Client: My target is the sulfur relay protein TusB from Gammaproteobacteria.

Target sequence: MLHIISISSGHEVLFERIARGDVLLFIESAVLCLHKNSQAAQAILANNQQFEFHALQADLLARGLTADKIISGINIVDYQGFVTLTLTHKVIKTWS

Starting nanobody: EVQLVESGGGLVQPGGSLRLSCAASGFTSSFLYLSWVRQAPGKGLEWVATIDSRGSPEDYVDSVKGRFTISRDNAKKSLYLQMNSLRAEDTAVYYCAKFDFSGDTQNYRGQGTLVTVSS

Predicted structure:
């Protein structure tokens, strides 16, 4: 199942509700949660073995987040990767 | 209440131009990301271009950069693809893809419009 994440908080509750192996894609301002120094990054790192984490490159670049500023284990995807994710998953839920 | 209608396809000679349109009806949500994808005969779907609603630069697959231009009209809820310098390898059914991220709304793709580039 693909989860599109545009929320900036509440990720621990989200992780309790979704299935092991689910795919998460961070978009918009939610990509700021992936910053190494963010409070939300701790919850994401604690769950990086259970879920696939992606972030949209366009949203990272718009906010000055280079790969060295975000936590490890995040797959950075361009628009091609984004469209591929949305076309290859039949069930998509947006968290906003 | 969601319908997508692609139009503007046809037969064109190599080097020619076409302008594709995608009109949305029944949508009440904002469209954050709008894309064109295509499917050549006997092949899988290929991403062509994406434009977002917030002024981020549009992006294109390398094979169409400099020839194709994606644009949108938010007031008309429409997406466009200007295709110039068409080549035989651009022959495909072209689909618009619209991503509505309001809750449980699914991503949508229309029936497509056929572009044939042939002498």
């Amino acid at each position: 199942m693909l989860h599109i994440i545009s929320i900036s908080s509440g990720h621990e509750v989200l992780f309790e509700r979704i299935a092991r192996g689910d795919v998460l894609l961070f978009i918009e301002s939610a990509v700021l949660c992936l910053h190494k120094n963010s409070q939300a990054a701790q919850a994401i790192l604690a769950n990086n073995q259970q879920f696939e984490f992606h972030a949209l490159q366009a949203d990272l670049l718009a906010r000055g987040l280079t790969a060295d500023k975000i936590i490890s284990g995040i797959n950075i995807v361009d628009y091609q990767g984004f469209v591929t994710l949305t076309l290859t998953h039949k069930v998509i839920k947006t968290w906003s | 209440e969601v319908q997508l209608v692609e139009s503007g396809g046809g037969l064109v000679q190599p080097g020619g131009s076409l302008r594709l349109s995608c009109a949305a009806s029944g949508f009440t949500s904002s469209f954050l990301y709008l894309s064109w994808v295509r499917q050549a005969p006997g092949k899988g779907l290929e991403w062509v271009a994406t434009i977002d609603s917030r002024g981020s630069p549009e992006d294109y697959v390398d094979s169409v950069k400099g020839r194709f231009t994606i644009s949108r009209d938010n007031a008309k809820k429409s997406l466009y693809l200007q295709m110039n310098s068409l080549r035989a390898e651009d022959t495909a059914v072209y689909y618009c893809a619209k991503f509505d991220f309001s809750g449980d709304t699914q991503n949508y793709r229309g029936q497509g419009t056929l572009v044939t580039v042939s002498s």

Consultant: All structures and outcomes here are computed predictions, not measurements.

Client: Binder Tyr33 lies against target Leu56, Tyr79 and Phe82 and hydrogen-bonds to target Asp59. Would you estimate that Tyr33 to Glu strengthens, weakens or preserves binding?

Consultant: Weakens, by this estimate. No reliable pose emerges. Glutamate probably suits neither the hydrophobic patch nor the nearby acid. The starting design remains our template, the best so far.

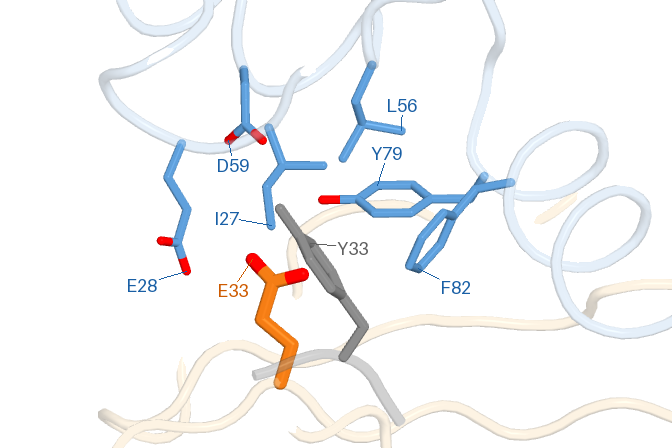
Tyr33 to Glu near target Asp59, Tyr79 and Phe82, with the old side chain gray, the new orange and the target blue. Here and below, any dashes link polar atoms that lie close in one sampled model; the text counts only contacts that most of the models share.

Client: I only have budget for improvements. Binder Phe101 touches target Ile4, Ile27, Phe82 and Thr94. Does Phe101 to Lys qualify?

Consultant: It qualifies; predicted binding goes up. Lysine forms a salt bridge with target Glu28, and the pose shifts, moving binder Tyr33 toward target Val83 and Thr86. A polar side chain may suit the surroundings of that glutamate better. This becomes the template.

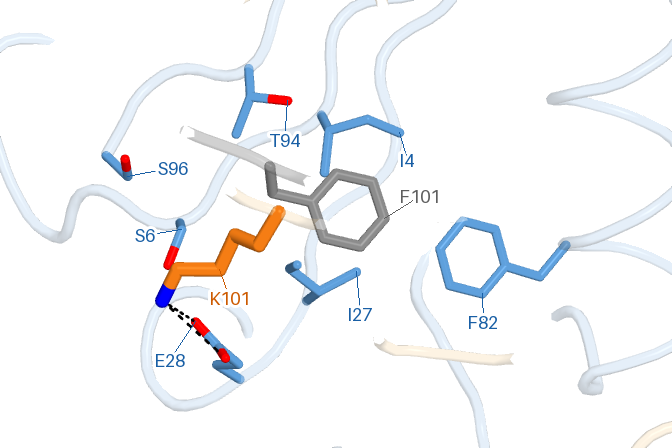
Phe101 to Lys near target Ile4, Glu28 and Phe82.

Client: Next come Thr50 to Val, Arg54 to Tyr, Ser56 to Arg and Phe99 to Gly. The first three positions meet target Tyr79, Arg54 also pairs with target Asp59, and Phe99 contacts target Ile4, Phe82, Thr86 and Ile92. Variant and template bind about equally: true or false?

Consultant: False; the variant is predicted to bind far worse and cannot be placed confidently. Losing a salt bridge and an aromatic ring could both hurt, but no single swap can be blamed.

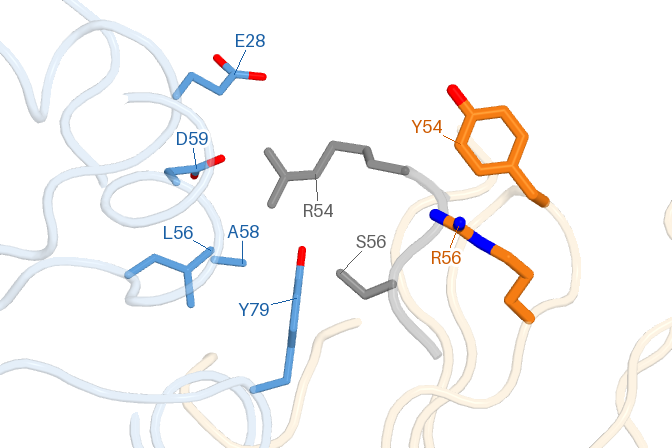
Arg54 to Tyr and Ser56 to Arg, overlaid on the earlier pose, near target Asp59 and Tyr79.

Client: Binder Tyr33 now contacts target Tyr79, Phe82 and Val83 and hydrogen-bonds to target Thr86. Verdict on Tyr33 to Met?

Consultant: Strongly detrimental in the prediction, with no dependable pose. This template may rely on the ring or its hydroxyl, both absent from methionine.

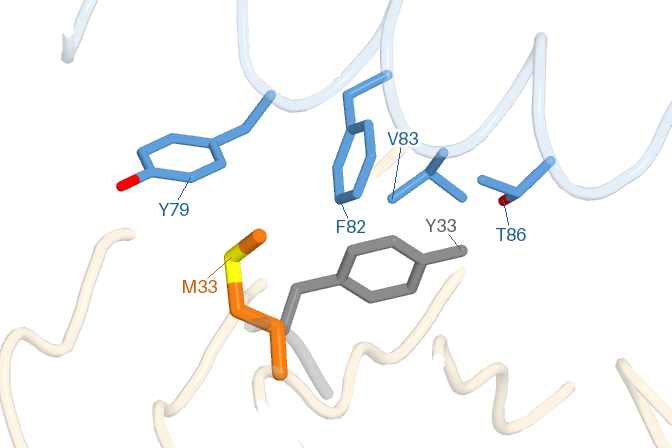
Tyr33 to Met near target Tyr79, Phe82, Val83 and Thr86.

Client: Determine whether binding rises after Gly55 to Tyr, Ala97 to Leu, Lys101 to Arg and Asn107 to His. Gly55 has no steady partner, Ala97 grazes target Leu87, Lys101 pairs with target Glu28, and Asn107 hydrogen-bonds to target Thr86's backbone.

Consultant: Yes, predicted binding rises, and all four enter the template. Leu97 rests against target Leu87, Arg101 keeps the salt bridge, His107 skims target Thr86, and Tyr55 finds no steady contact. Binder Tyr33 returns to target Leu56 and Asp59. The added hydrophobic packing may help, though its share is not isolated.

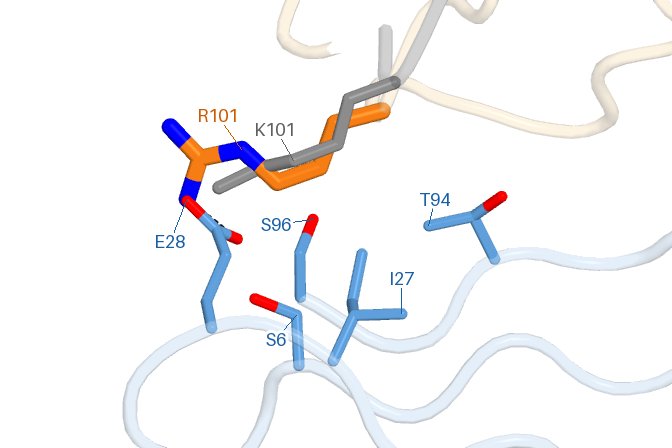
Lys101 to Arg near target Glu28, Thr94 and Ser96.

Client: Binder Arg101 pairs with target Glu28. Does Arg101 to Lys strengthen, weaken or preserve binding?

Consultant: Preserves it, by this estimate. Lysine keeps that pairing and touches target Ser96, while binder Asp104 loses its salt bridge to target Lys93. Either cation seems adequate; arginine stays.

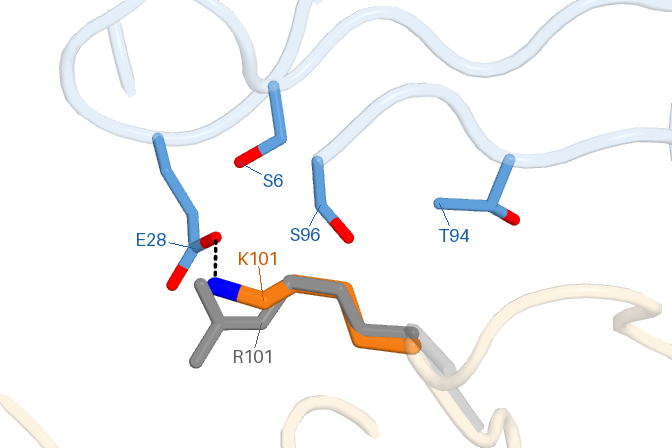
Arg101 to Lys near target Glu28 and Ser96.

Client: The binder's own Asp59 only brushes target Tyr79. Does Asp59 to Val earn a place in my budget?

Consultant: It doesn't; predicted binding is flat. Valine settles against that ring and binder Tyr55 engages target Ala58, Asp59 and Ala62, but binder Leu32, Tyr33 and Trp47 lose contacts. The changes may cancel.

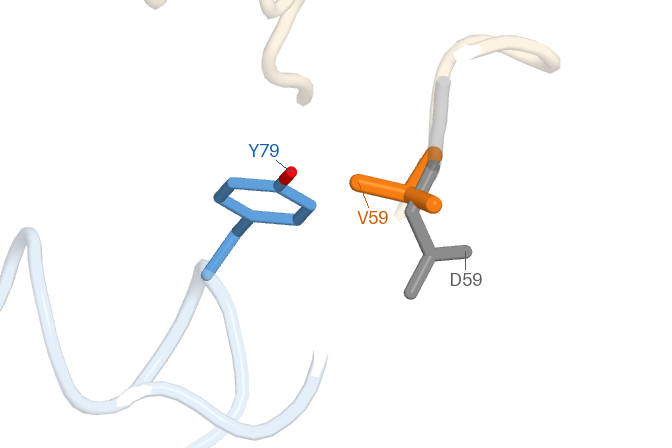
Binder Asp59 to Val beside target Tyr79.

Client: Arg101 to Gln removes the charge that pairs with target Glu28. Claim: variant and template bind about equally. True or false?

Consultant: True, about equally, as modelled. Glutamine merely grazes target Thr94 and Ser96, so the salt bridge appears dispensable here. Lysine's earlier gain may have owed more to replacing phenylalanine than to adding charge.

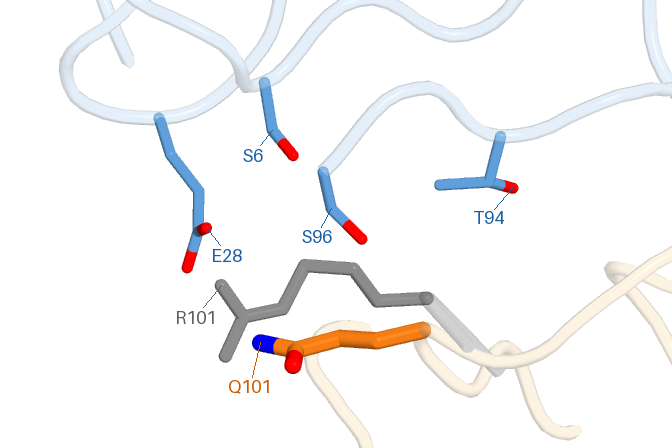
Arg101 to Gln near target Glu28, Thr94 and Ser96.

Client: Verdict on Tyr33 to Val, Phe99 to Val, Arg101 to His and His107 to Thr? On the target, the old residues respectively meet Leu56, Asp59, Tyr79 and Phe82; Ile4, Ile27 and Phe82; Glu28; and, faintly, Thr86.

Consultant: Neutral, by prediction. Val33 retains target Phe82, Val99 and His101 lack steady contacts, and Thr107 skims the surface. Binder Tyr55 engages target Ala58, Asp59 and Ala62, perhaps compensating. The template stands.

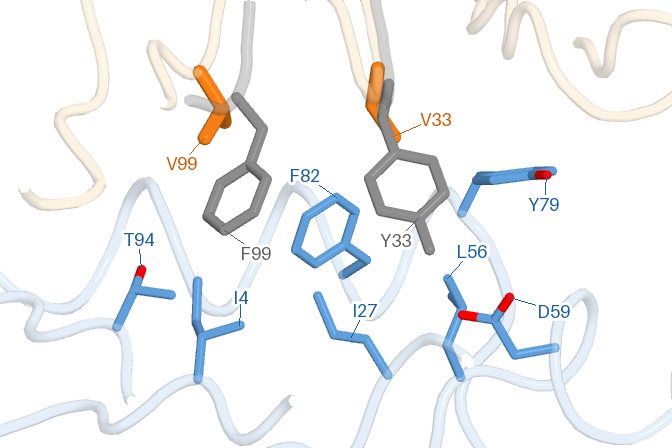
Tyr33 to Val and Phe99 to Val near target Ile4, Tyr79 and Phe82.

Client: In this template, Tyr33 touches target Leu56, Tyr79 and Phe82 and hydrogen-bonds to target Asp59. Determine whether binding rises after Tyr33 to Met.

Consultant: Yes, it is predicted to rise, and Met33 is carried forward. Methionine keeps target Tyr79 and Phe82, while binder Tyr55 takes over the hydrogen bond to target Asp59. The same swap hurt badly when position 55 was glycine, so its value may depend on that handover, although other residues differ too.

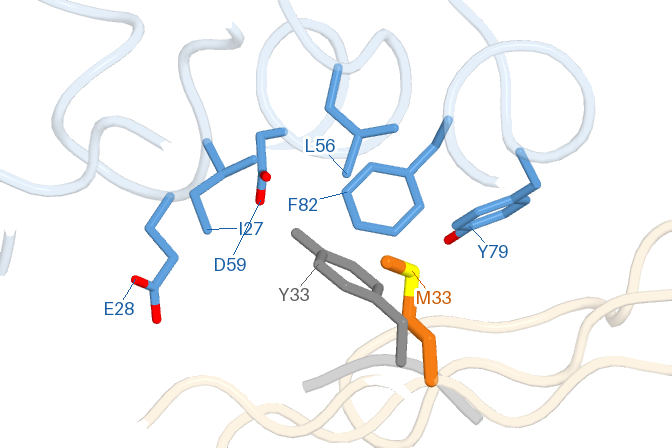
Tyr33 to Met near target Leu56, Asp59, Tyr79 and Phe82.

Client: Binder Leu97 sits against target Leu87. What is your estimate for Leu97 to Ile?

Consultant: It preserves predicted binding. Isoleucine hardly reaches that leucine, and binder Leu45 loses it, suggesting looser packing is tolerated here. Leu97 stays.

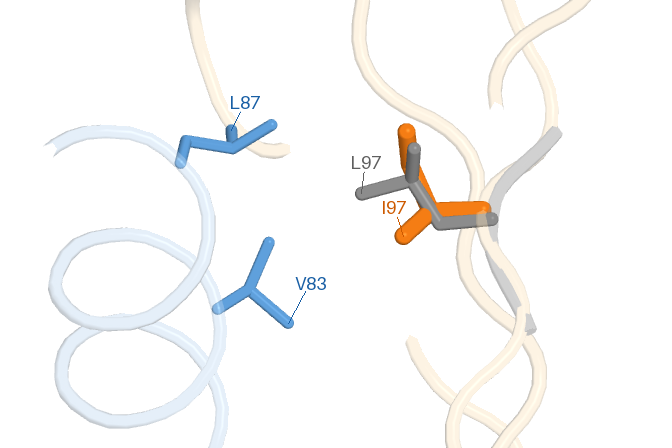
Leu97 to Ile near target Val83 and Leu87.

Client: Do Met33 to Phe, Tyr55 to Ser, Leu97 to Ala and His107 to Asn together qualify for funding? Met33 touches target Tyr79 and Phe82, Tyr55 hydrogen-bonds to target Asp59 and Arg63, Leu97 meets target Leu87, and His107 has no steady partner.

Consultant: They don't; predicted binding drops sharply, leaving no trustworthy pose. Shrinking positions 55 and 97 plausibly removes support along the target's helices, though the other swaps may contribute.

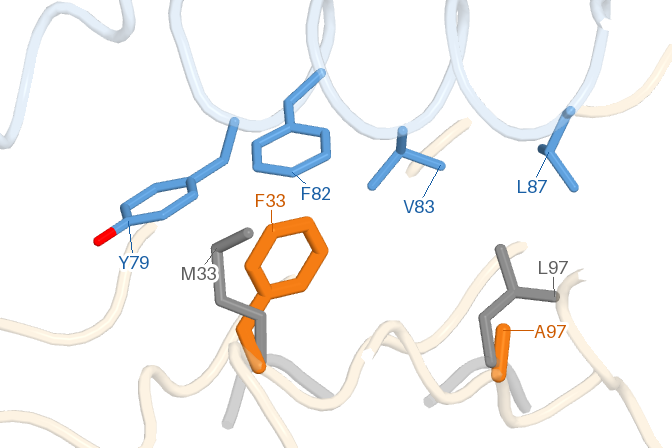
Met33 to Phe and Leu97 to Ala near target Tyr79, Phe82 and Leu87.

Client: Consider Phe31 to Tyr, Met33 to Phe, Arg101 to Phe and Gln106 to Arg. Only Met33, on target Tyr79 and Phe82, and Arg101, on target Glu28, make steady contact. Binding stays about equal: true or false?

Consultant: False; the variant is predicted to bind worse. Phe33 adds target Leu56, Phe101 trades the salt bridge for target Ile4, Ile27 and Phe82, and the other two remain unengaged. The richer packing doesn't explain the decline, though phenylalanine at 101 also fared worse earlier.

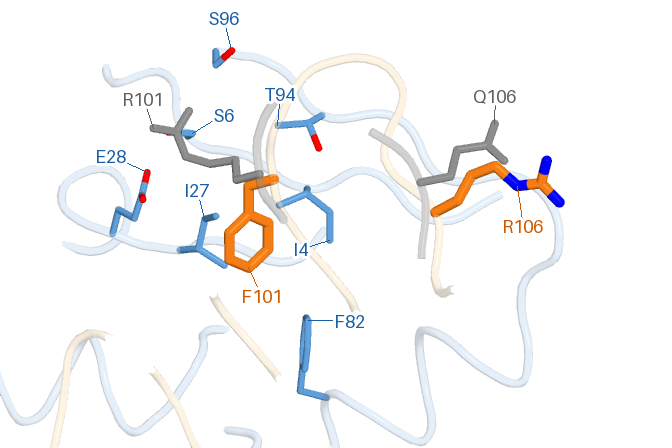
Arg101 to Phe and Gln106 to Arg, with target Ile4, Glu28 and Phe82.

Client: Binder Phe99 nestles against target Ile4 and Phe82. Verdict on Phe99 to Glu?

Consultant: Detrimental, as computed. Glutamate touches target Phe82 and Thr86 but loses Ile4. Putting a charge against this hydrophobic patch probably carries a cost in shedding water.

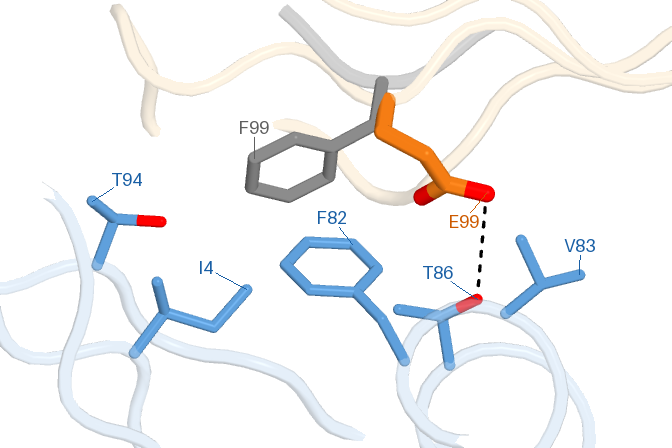
Phe99 to Glu near target Ile4, Phe82 and Thr86.

Client: Does binding rise after binder swaps Asp52 to Phe, Asp59 to Tyr, Arg101 to Leu and His107 to Val? Asp52 hydrogen-bonds to target Tyr79, which binder Asp59 grazes; Arg101 pairs with target Glu28, and His107 is unengaged.

Consultant: No, predicted binding falls steeply. Both new rings meet target Tyr79, Val107 meets target Thr86, and Leu101 makes only glancing contact. The salt bridges from binder positions 54 and 101 vanish, and Met33 loses target Tyr79. The added bulk may displace better interactions.

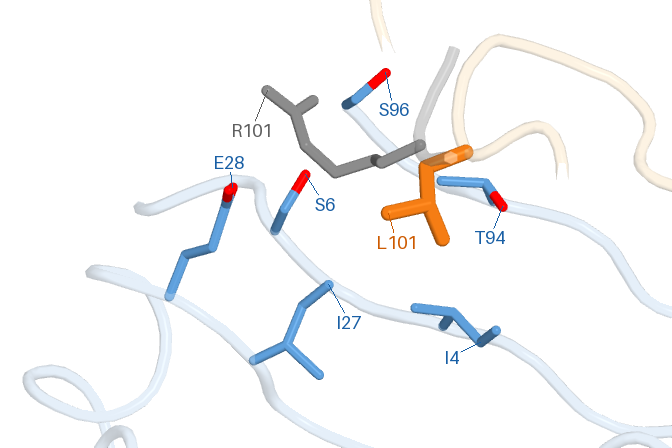
Arg101 to Leu near target Ile4, Glu28, Thr94 and Ser96.

Client: Binder Asp52 both leans on and hydrogen-bonds to target Tyr79. Does Asp52 to Leu alone strengthen, weaken or preserve binding?

Consultant: Preserves it, by this estimate. Leucine still touches that ring, and the pose shifts, taking binder Met33 from target Tyr79 to Val83. New packing may offset the lost hydrogen bond. Asp52 stays.

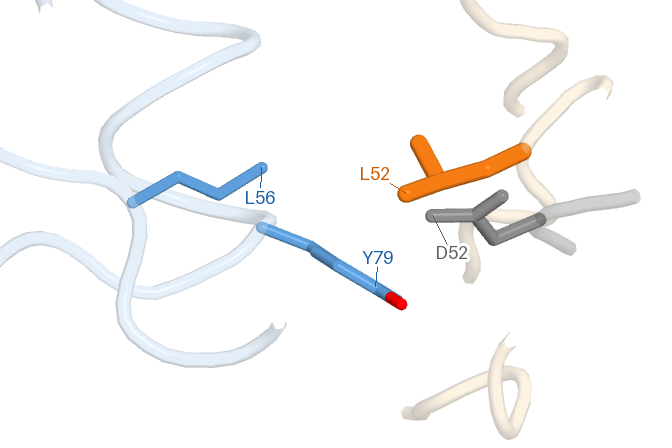
Asp52 to Leu near target Leu56 and Tyr79.

Client: Binder Phe31 has no lasting target contact. Does Phe31 to Ile qualify as an improvement?

Consultant: It doesn't; expected binding is flat. Isoleucine finds no partner either, which probably explains the indifference.

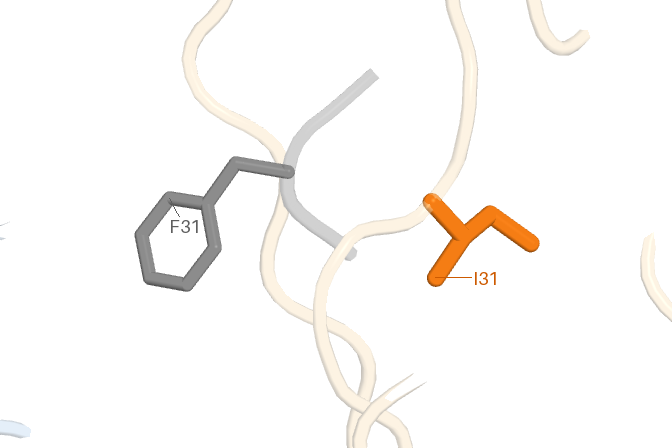
Phe31 to Ile, with the old binder overlaid on the new pose and no target residue close enough to draw.

Client: Take Phe31 to Arg, Thr50 to Ala, Asp52 to Ser and Arg101 to Ser. Phe31 is unengaged, Thr50 and Asp52 contact target Tyr79, and Arg101 pairs with target Glu28. This variant matches the template: true or false?

Consultant: False; predicted binding is far worse, with no convincing placement. Shortening several contacting side chains together may remove too much, even though positions 52 and 101 each tolerate some single swaps.

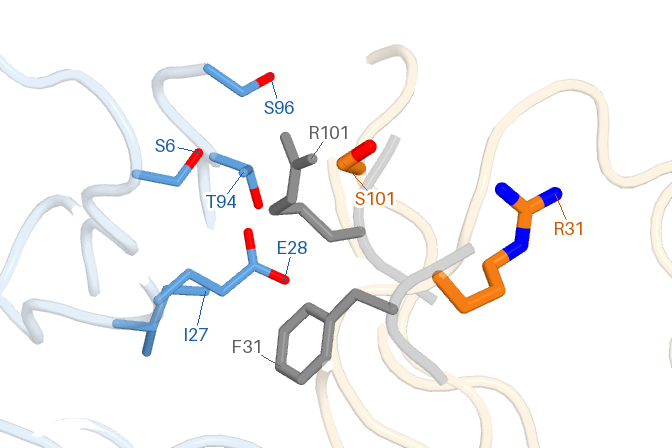
Arg101 to Ser and Phe31 to Arg, with target Ile27, Glu28 and Thr94.

Client: Verdict on binder swaps Phe31 to Gly, Asp52 to Ile, Arg54 to Lys and Asp59 to Gly? Phe31 lacks a partner, Arg54 pairs with target Asp59, and Asp52 hydrogen-bonds to target Tyr79, which binder Asp59 brushes.

Consultant: Severely detrimental, as modelled. The pose shifts: Ile52 meets target Tyr79 and Phe82, binder Met33 loses both, and Lys54 holds no steady contact. The glycines might also loosen the loops, but these effects cannot be separated.

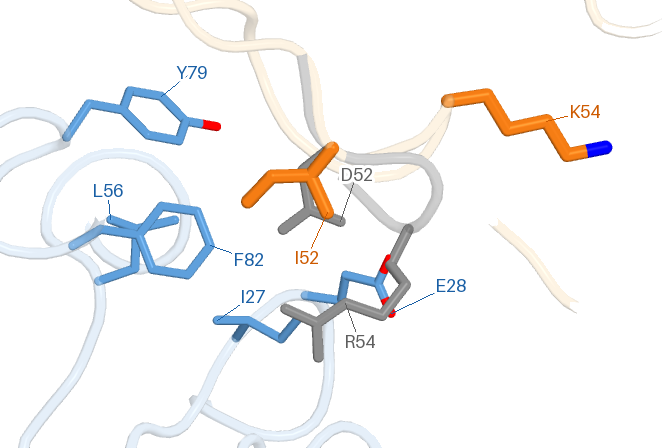
Asp52 to Ile and Arg54 to Lys near target Tyr79 and Phe82, with the old binder overlaid on the new pose.

Client: Which design comes out best?

Consultant: The template carrying Tyr33 to Met, Gly55 to Tyr, Ala97 to Leu, Phe101 to Arg and Asn107 to His. It is predicted to bind far better than the start, with a confidently modelled interface.

Final sequence: EVQLVESGGGLVQPGGSLRLSCAASGFTSSFLMLSWVRQAPGKGLEWVATIDSRYSPEDYVDSVKGRFTISRDNAKKSLYLQMNSLRAEDTAVYYCLKFDRSGDTQHYRGQGTLVTVSS

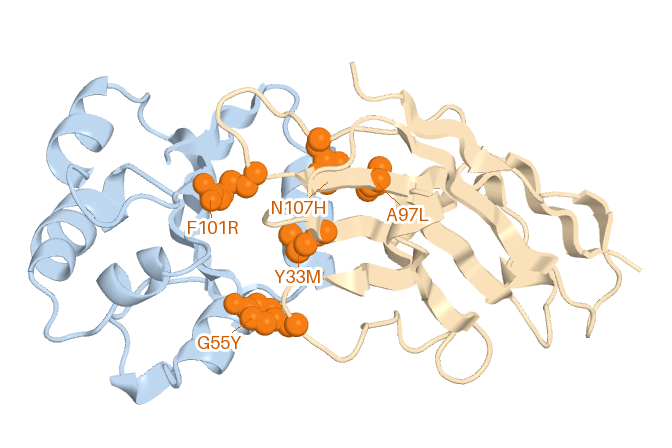
The final complex, with the target pale blue, the binder pale orange and side chains differing from the start as orange spheres.

Client: What does this target want from a binder?

Consultant: The predictions favor hydrophobic cover for the target's helical face: binder Met33 on target Tyr79 and Phe82, Trp47 and Thr50 around target Tyr79, Phe99 on target Ile4 and Phe82, and Leu45 with leucine or isoleucine at 97 near target Leu87.

Around that they favor polar partners: binder Asp52 for target Tyr79, Arg54 for target Asp59, and Tyr55 for target Asp59 and Arg63. Binder position 101, near target Glu28, suits a long polar side chain, whether arginine, lysine or glutamine. Met33 is favored only in the background containing Tyr55 and its accompanying swaps.

They disfavor glutamate at binder positions 33 and 99, phenylalanine at 101, and replacing several of the contacting residues from 50 to 59 at once.